The target was an SRPBCC domain-containing protein from Glutamicibacter, or possibly one domain of it. The binding site spanned helices, strands and the loops around them. All structures and binding outcomes here were computed, and none was measured experimentally.

Target sequence: MTRIDTTERMLNAVPERVYEALTDGAALQAWLPPAGMRAEFLALDPRPGGSFHMILHYPPGQAGLGKSTATTDEVVGHYTELVPHERVVLDVHFVNPDGSHTEAMTMSFDIALAANGTLVNFSAENPPASISASDHHVGMSQSLEQLAEYLIAQAERERG

Starting binder, a 63-residue minibinder with three helices: RPYLGFLFLFALYWSDSGGGDPEYLEEAKYYFRKYVATGDEEYLRKFQEAAAKFAESYRRAQQ

Backbone model:
Amino acid sequence: MTRIDTTERMLNAVPERVYEALTDGAALQAWLPPAGMRAEFLALDPRPGGSFHMILHYPPGQAGLGKSTATTDEVVGHYTELVPHERVVLDVHFVNPDGSHTEAMTMSFDIALAANGTLVNFSAENPPASISASDHHVGMSQSLEQLAEYLIAQAERERG
Amino acid sequence: RPYLGFLFLFALYWSDSGGGDPEYLEEAKYYFRKYVATGDEEYLRKFQEAAAKFAESYRRAQQ
């Protein structure tokens, strides 16, 4: 039995910009990491079967928070499906200190033009069983808020 | 709430791998929920302390 946690958000950006934010390395580094962390991509190849390989770095002075190493968490995965401007799907794992991989979680983003913007649905299939759906929804919704803020800032830079 | 997504995605995503001390994980979850509910930075600090103890126990269990 596989649980699917989901959340959605209306975004003030056209579907093409939303899709770009899910596939471009600079965009992903700007919005995807939790606040206070920094993403480093060792590989990023947005095509079916393409690598998604990211190191998350904890803030300086926050020693001991990482589970891959004391200061980092390593995410390894691949894109499984990309439909331009409509859908992005990834399978991701964390890397344990001994080099083994956790079970995969499947992250899906569905993008649809709506009357007042673009609706994005974010789904996580096979999330850690120990996290409640309520707690996970808080974190997933925060990620979509970060995406929304990034897209607004991007649009403002392009006008100015 | 600059650490909200950070607190969830990172601290809880790993819990299902069967490593680490569950008491520290439950303590971290408790302080996370208190921080979310109140915005009180003392709960964020307590969350970070418990999360670091959990992470250390997780790394040690994998050694």

Each variant was compared with the parent, the best design up to that point. Mutated residues belong to the binder and their contact partners to the target.

## Variant 1

Leu4Glu, Lys29Arg and Arg59Phe replaced a leucine packed against target Gln142, a lysine hydrogen-bonded to the Ser130 backbone, and an arginine bonded to the Gly64 and Gly66 backbones. This binder was predicted to bind far more weakly than the parent. No reliable pose emerged. Phenylalanine cannot donate arginine's hydrogen bonds, a plausible contributor.

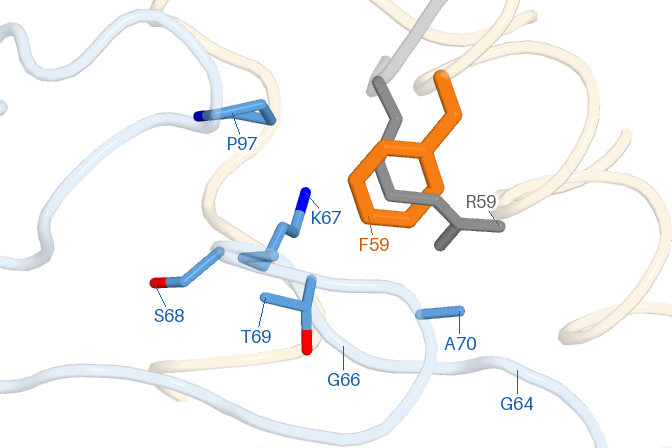
Arg59Phe near target Gly64, Gly66 and Lys67, with the old side chain gray, the new one orange and target residues blue. Only one of the repeated predictions is pictured each time, with dashes for its possible hydrogen bonds; the description keeps to bonds found in a majority of the models.

## Variant 2

Gly5Ala, Phe8Asp, Leu9Glu and Trp14Leu altered helix 1. Of these residues, only Trp14 had substantial contacts, with target Lys67, Asp73, Phe94 and Thr102. The mutations severely impaired modelled binding, leaving the pose uncertain. Two new acids in a hydrophobic stretch may have been costly.

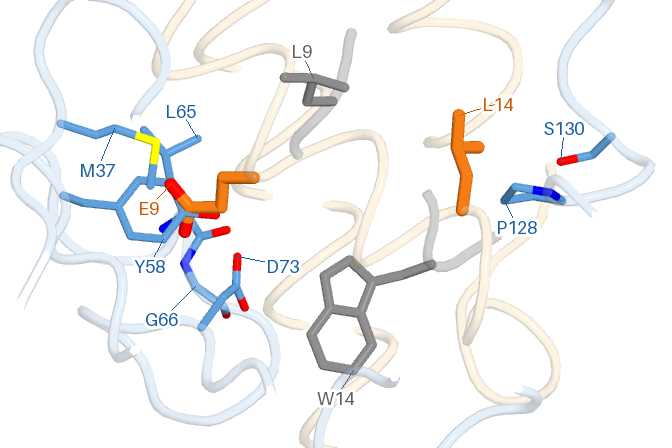
Trp14Leu and Leu9Glu, overlaid on the parent's pose, with target Met37, Asp73 and Pro128.

## Variant 3

Leu9Val, Phe10His and Leu12Lys replaced residues lacking steady contacts, and Gln48Met replaced one grazing target Gln62 and Leu65. Predicted binding dropped sharply, with no dependable pose. The parent's contacts did not explain this.

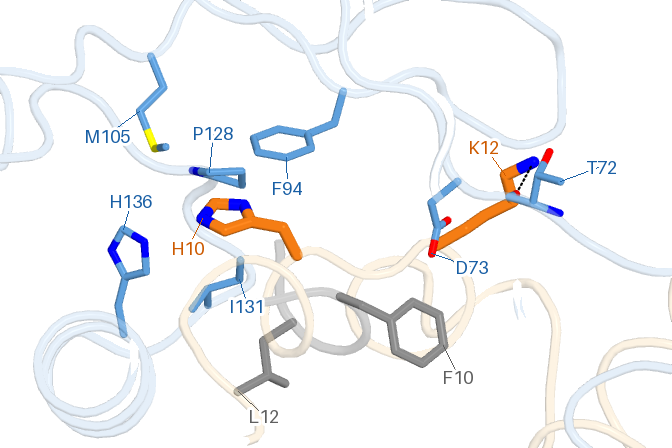
Phe10His and Leu12Lys near target Phe94, Met105 and Ile131.

## Variant 4

Ser15Tyr, Ala52Leu and Arg59Ile changed a serine with no steady partner, an alanine brushing target Gly64 and Leu65, and the arginine bonded to that loop. Modelling suggested much poorer binding and could not place the binder reliably. Isoleucine, like phenylalanine, may have left the loop's backbone without a needed donor.

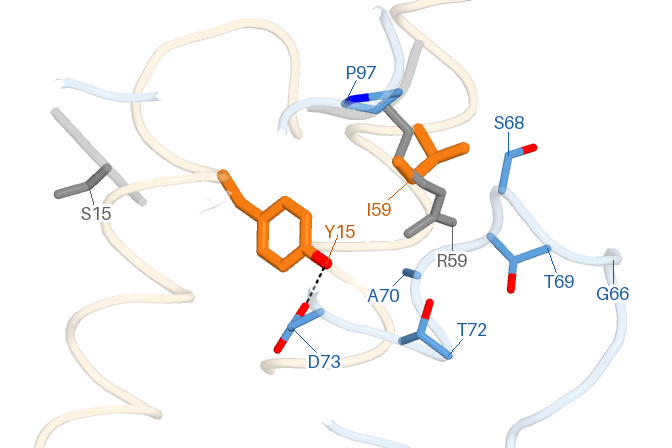
Arg59Ile and Ser15Tyr near target Gly66, Thr69 and Asp73.

## Variant 5

Phe10Gly, Ala11Pro and Gln48Gly affected residues with little contact, Ala11 just reaching target Lys67. This binder was expected to bind more weakly than the parent. Its pose was unresolved, perhaps because glycine and proline destabilize helices.

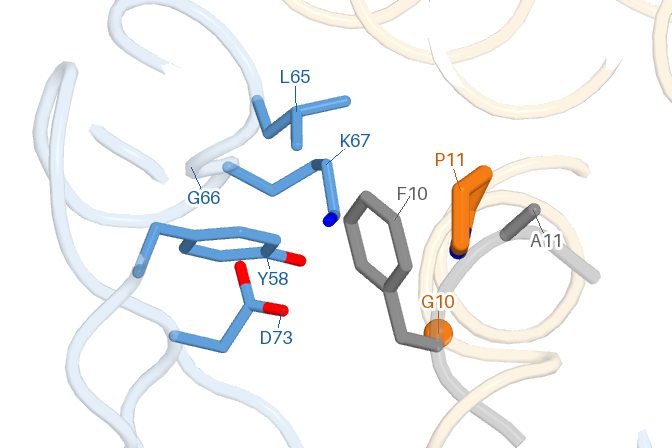
Phe10Gly and Ala11Pro near target Leu65, Lys67 and Asp73.

## Variant 6

Leu4Gln, Phe8Met, Phe10Leu and Tyr58Trp were combined. Binder Tyr58 had packed against target Lys67, Asn96 and Pro97 and hydrogen-bonded to Asn96, while Leu4 met Gln142. The set greatly impaired predicted binding and gave no trustworthy pose. Losing the tyrosine hydroxyl may have contributed.

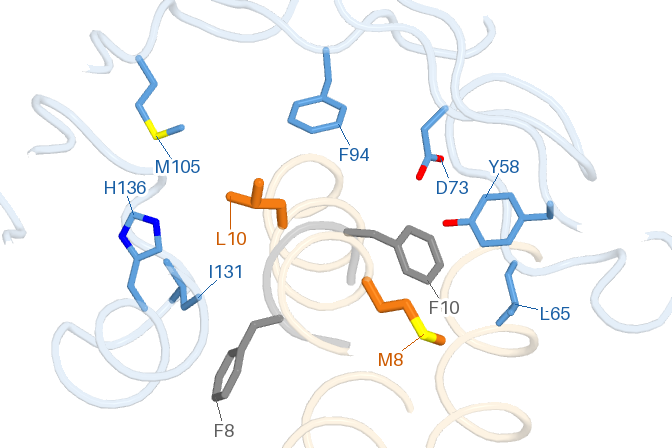
Phe10Leu and Phe8Met near target Leu65, Phe94 and Met105.

## Variant 7

Leu4Ile, Leu9Phe, Phe10Met and Gln48Tyr changed residues whose only firm contact was between Leu4 and target Gln142. Binding held roughly steady in the model, and the parent was kept. Phe9 reached target Ile131 and Gly139, Met10 reached Phe94, Met105 and Pro128, and Tyr48 met Leu65. Binder Arg33 stopped packing on target Asp135, possibly offsetting these gains.

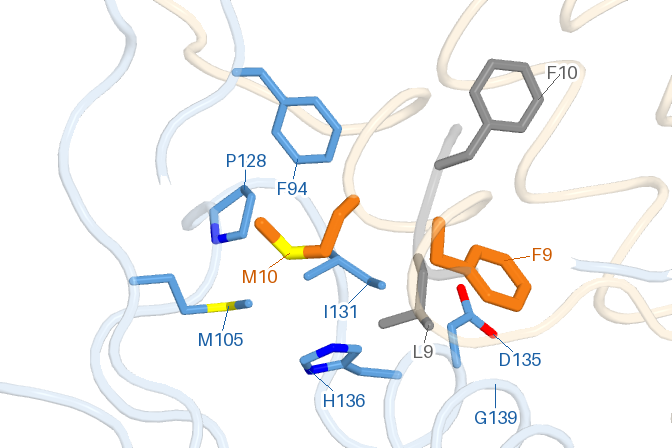
Phe10Met and Leu9Phe near target Phe94, Met105 and Ile131, with the parent overlaid on the new pose.

## Variant 8

Phe10Met was combined with Ala51Pro and Phe54Trp in helix 3, where Ala51 had skimmed target Leu65 and Phe54 had rested on Lys67. The prediction suggested far poorer binding, without a settled pose. Met10 had been tolerated in variant 7, so a helix-breaking proline or an oversized tryptophan seemed likelier causes.

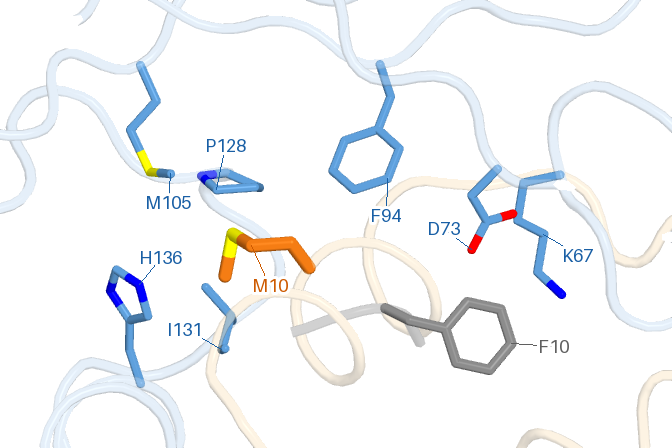
Phe10Met near target Phe94, Met105 and Pro128.

## Variant 9

Phe8Tyr and Phe10Met accompanied Trp14Tyr and Asp16Glu. Trp14 had lain against target Lys67, Asp73, Phe94 and Thr102, and Asp16 had touched Pro128 and bonded to the Ala129 backbone. This binder was predicted to bind more weakly than the parent. Tyr8 and Met10 gained packing and Glu16 bonded to target Ser130, but Tyr14 left Lys67 and Asp73 for Asn126 and Pro128. Binder Leu4, Lys29 and Arg59 each lost a contact, which may have outweighed the gains.

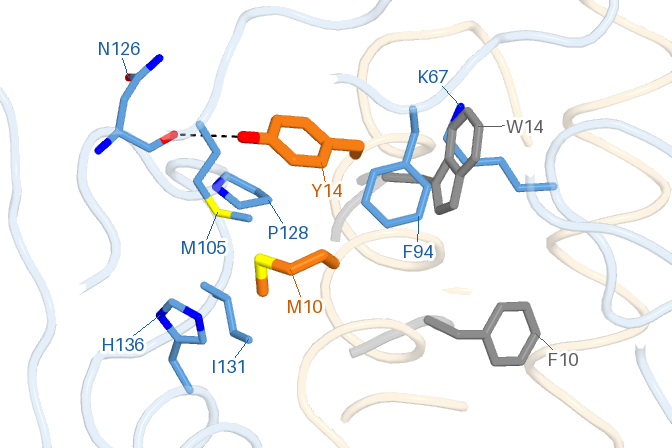
Trp14Tyr and Phe10Met near target Phe94, Asn126 and Pro128.

## Variant 10

Phe6Tyr, Lys29Gln, Arg33Tyr and Tyr58Phe were introduced. Phe6 had no steady partner, Lys29 and binder Tyr58 had bonded to target Ser130 and Asn96 respectively, and Arg33 had formed a salt bridge with Asp135. The mutations strongly impaired computed binding, and placement was uncertain. Removing several polar anchors at once was a plausible cause.

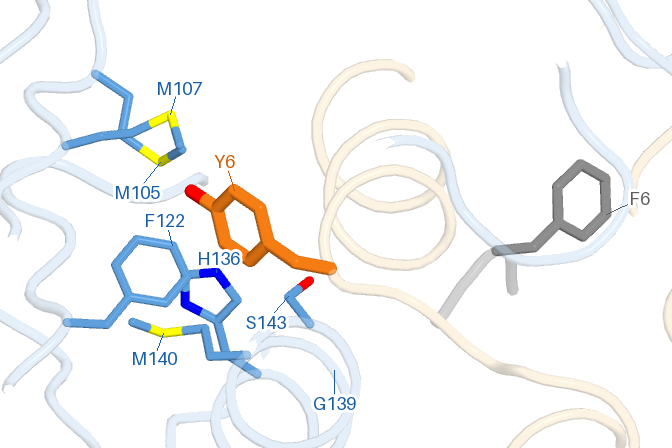
Phe6Tyr, overlaid on the parent's pose, near target Met105, Phe122 and Met140.

## Variant 11

Pro2Lys and Tyr3Met replaced residues grazing target Ala35, while Phe8Leu and Leu12Tyr replaced two without steady partners. Modelled binding dropped. Met3 packed on target Gln146 and Leu8 on Pro34, while Lys2 and Tyr12 made no lasting contact. These contacts left the decline unexplained.

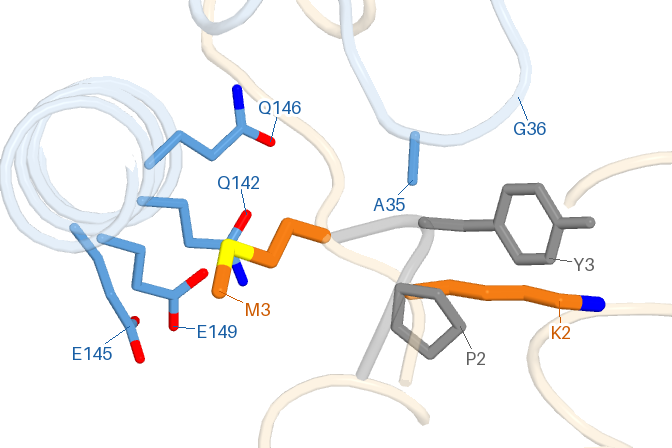
Tyr3Met and Pro2Lys near target Ala35 and Gln146.

## Variant 12

Tyr3Ile and Leu9Phe, at positions with little contact, joined Lys29Val and Tyr58Phe, at positions hydrogen-bonded to target Ser130 and Asn96. Modelling suggested poorer binding. Ile3 packed on target Pro34 and Met37, and Phe9 on Gly139, but both hydrogen bonds vanished, as did binder Arg33's packing on Asp135. The added hydrophobic contact apparently did not compensate.

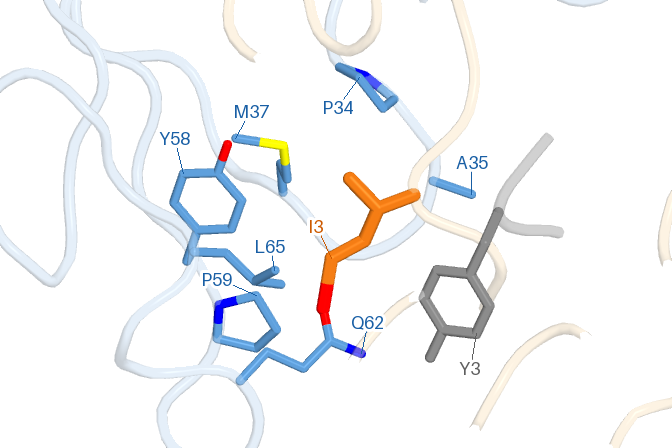
Tyr3Ile near target Pro34, Ala35 and Met37.

## Variant 13

Phe10Val, Ala11Leu and Trp14Met changed a phenylalanine with no steady partner, an alanine brushing target Lys67, and the tryptophan covering Lys67, Asp73, Phe94 and Thr102. This binder was predicted to bind far more strongly and became the parent.

The pose shifted. Val10 packed on target Asp73 and Phe94, Met14 retained Lys67 and Phe94, and Leu11 only grazed Lys67. Binder Tyr3 reached target Gln146 and Glu149 and Leu4 moved to Pro34, while Lys29 and Arg33 each lost a contact. Trimming two aromatic residues may have let helix 1 seat better, although no mutation was isolated and smaller residues at either position had accompanied losses in other combinations.

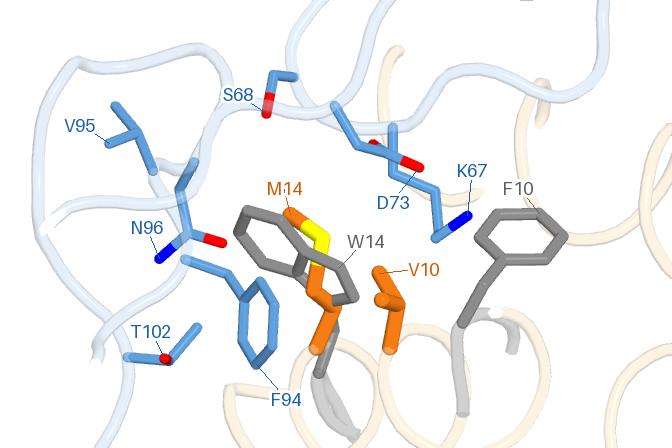
Trp14Met and Phe10Val near target Lys67, Asp73 and Phe94.

## Variant 14

Leu9Asn, Asp16Asn, Ala51Leu and Ala52Asp were made in the new parent. Leu9 now packed against target Met105, Phe122, Gly139 and Met140, Asp16 bonded to Ser130, and both alanines lay by Leu65. The set severely impaired predicted binding, yielding no credible pose. Polar residues at positions 9 and 52 probably suited their hydrophobic partners poorly.

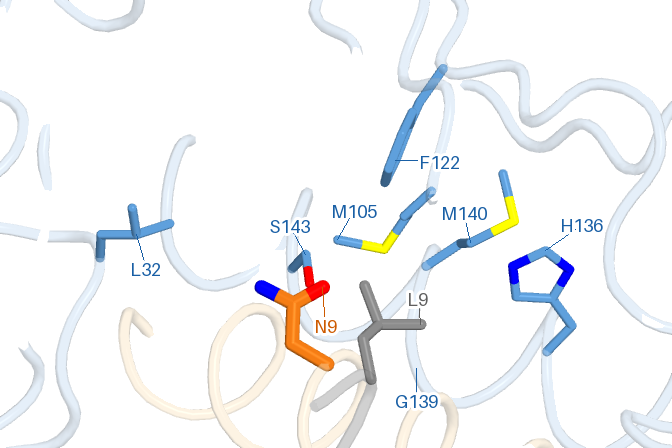
Leu9Asn, overlaid on the parent's pose, near target Met105, Phe122 and Met140.

## Variant 15

Leu9Thr, Ala52Leu and Glu56Asp altered the same leucine, the alanine packed on target Leu65, and a glutamate just touching Gly64. Computed binding fell steeply, and the pose was undetermined. Threonine may have underfilled the hydrophobic site, or Leu52, also present in variant 4, may have crowded the loop.

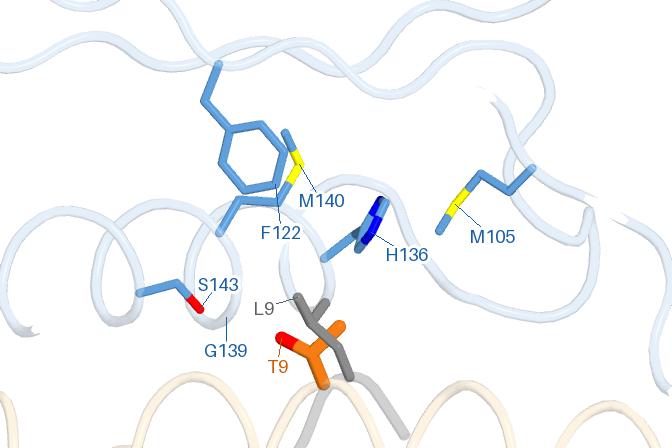
Leu9Thr near target Met105, Phe122 and Met140.

## Variant 16

Tyr3Leu, Leu4Ser and Ala51Met replaced residues packed on target Gln146 and Glu149, packed on Pro34, and grazing Leu65, respectively. Modelling suggested essentially unchanged binding, so the parent stayed. Leu3 only brushed Pro34, Ser4 kept that contact, and Met51 packed on target Tyr58 and Leu65. Binder Arg1 gained a backbone bond to target Ala35. Gains and losses may have balanced.

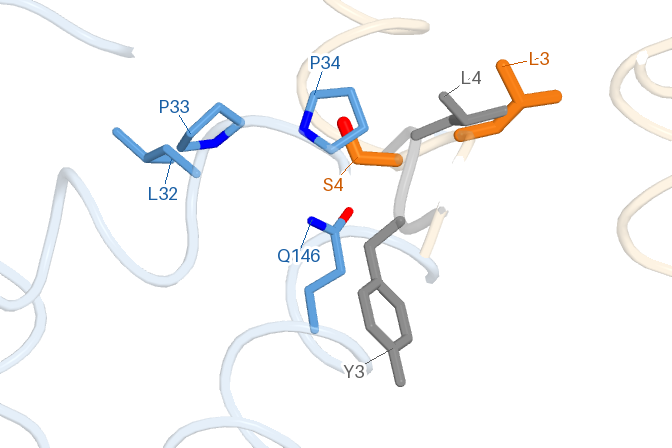
Tyr3Leu and Leu4Ser near target Pro34 and Gln146, with the parent overlaid on the new pose.

## Variant 17

Tyr3Arg, Ser15Ala, Leu44Ala and Gln62Asn were combined. Tyr3 had packed on target Gln146 and Glu149, and binder Gln62 on Asn96 and Pro97, while the other two lacked steady contacts. This binder was predicted to bind more strongly and replaced the parent.

Arg3 hydrogen-bonded to the target's Ala30 and Pro33 backbones and packed on Pro34 and Gln146. Asn62 kept Pro97 and formed a backbone bond with Asp98, and binder Pro2 formed another with Ala35. Neither new alanine made steady contact. The added hydrogen bonds plausibly secured both ends of the binder.

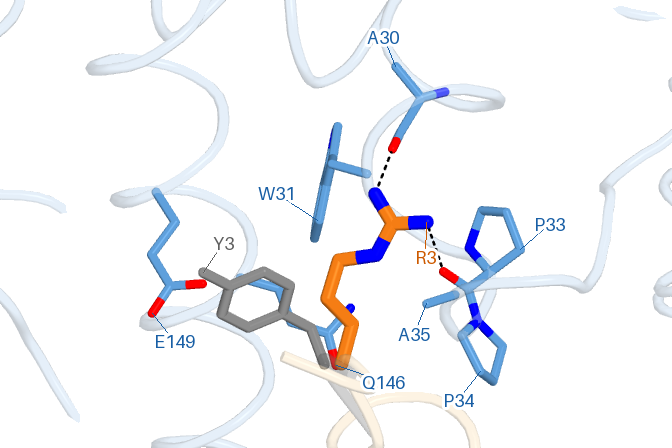
Tyr3Arg near target Ala30, Pro33, Pro34 and Gln146.

## Final design and target preferences

Variant 17 was the best overall, with a confidently modelled interface and predicted binding far stronger than the starting design's. It carried Phe10Val, Ala11Leu and Trp14Met from variant 13, plus Tyr3Arg, Ser15Ala, Leu44Ala and Gln62Asn.

Final sequence: RPRLGFLFLVLLYMADSGGGDPEYLEEAKYYFRKYVATGDEEYARKFQEAAAKFAESYRRANQ

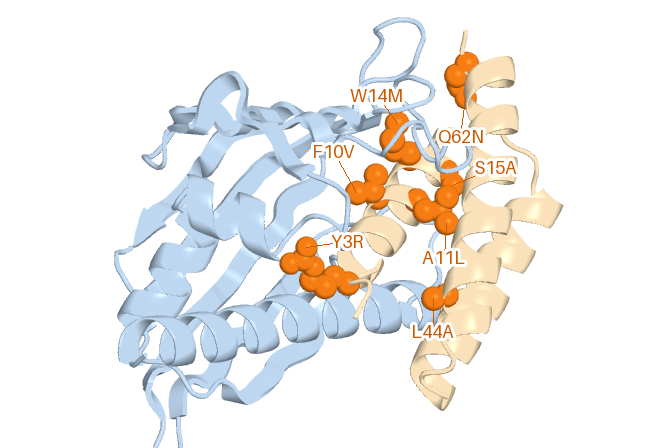
The final complex, with the target pale blue, the binder pale orange and side chains differing from the start as orange spheres.

The predictions favored a largely hydrophobic helix 1. Binder Phe6 packed on target Leu32 and Met54, Leu9 on Phe122 and Met140, and Tyr13 on Phe94, Met105, Ile131 and His136. Moderately sized nonpolar residues, Val10 and Met14, together suited the surface around target Phe94.

Around this core, the predictions favored polar anchors. Binder Arg3 and Arg59 bonded to target backbone, Lys29 and Arg33 formed salt bridges with Asp135, Asp16 bonded to Ser130, and binder Tyr58 bonded to Asn96.

Because mutations always came in groups, individual effects remained inferences. The predictions disfavored polar residues at binder position 9, proline within helices, larger residues at 52, and hydrophobic replacements for Arg59 or the hydrogen-bonding Tyr58. Extra contacts alone did not ensure better predicted binding.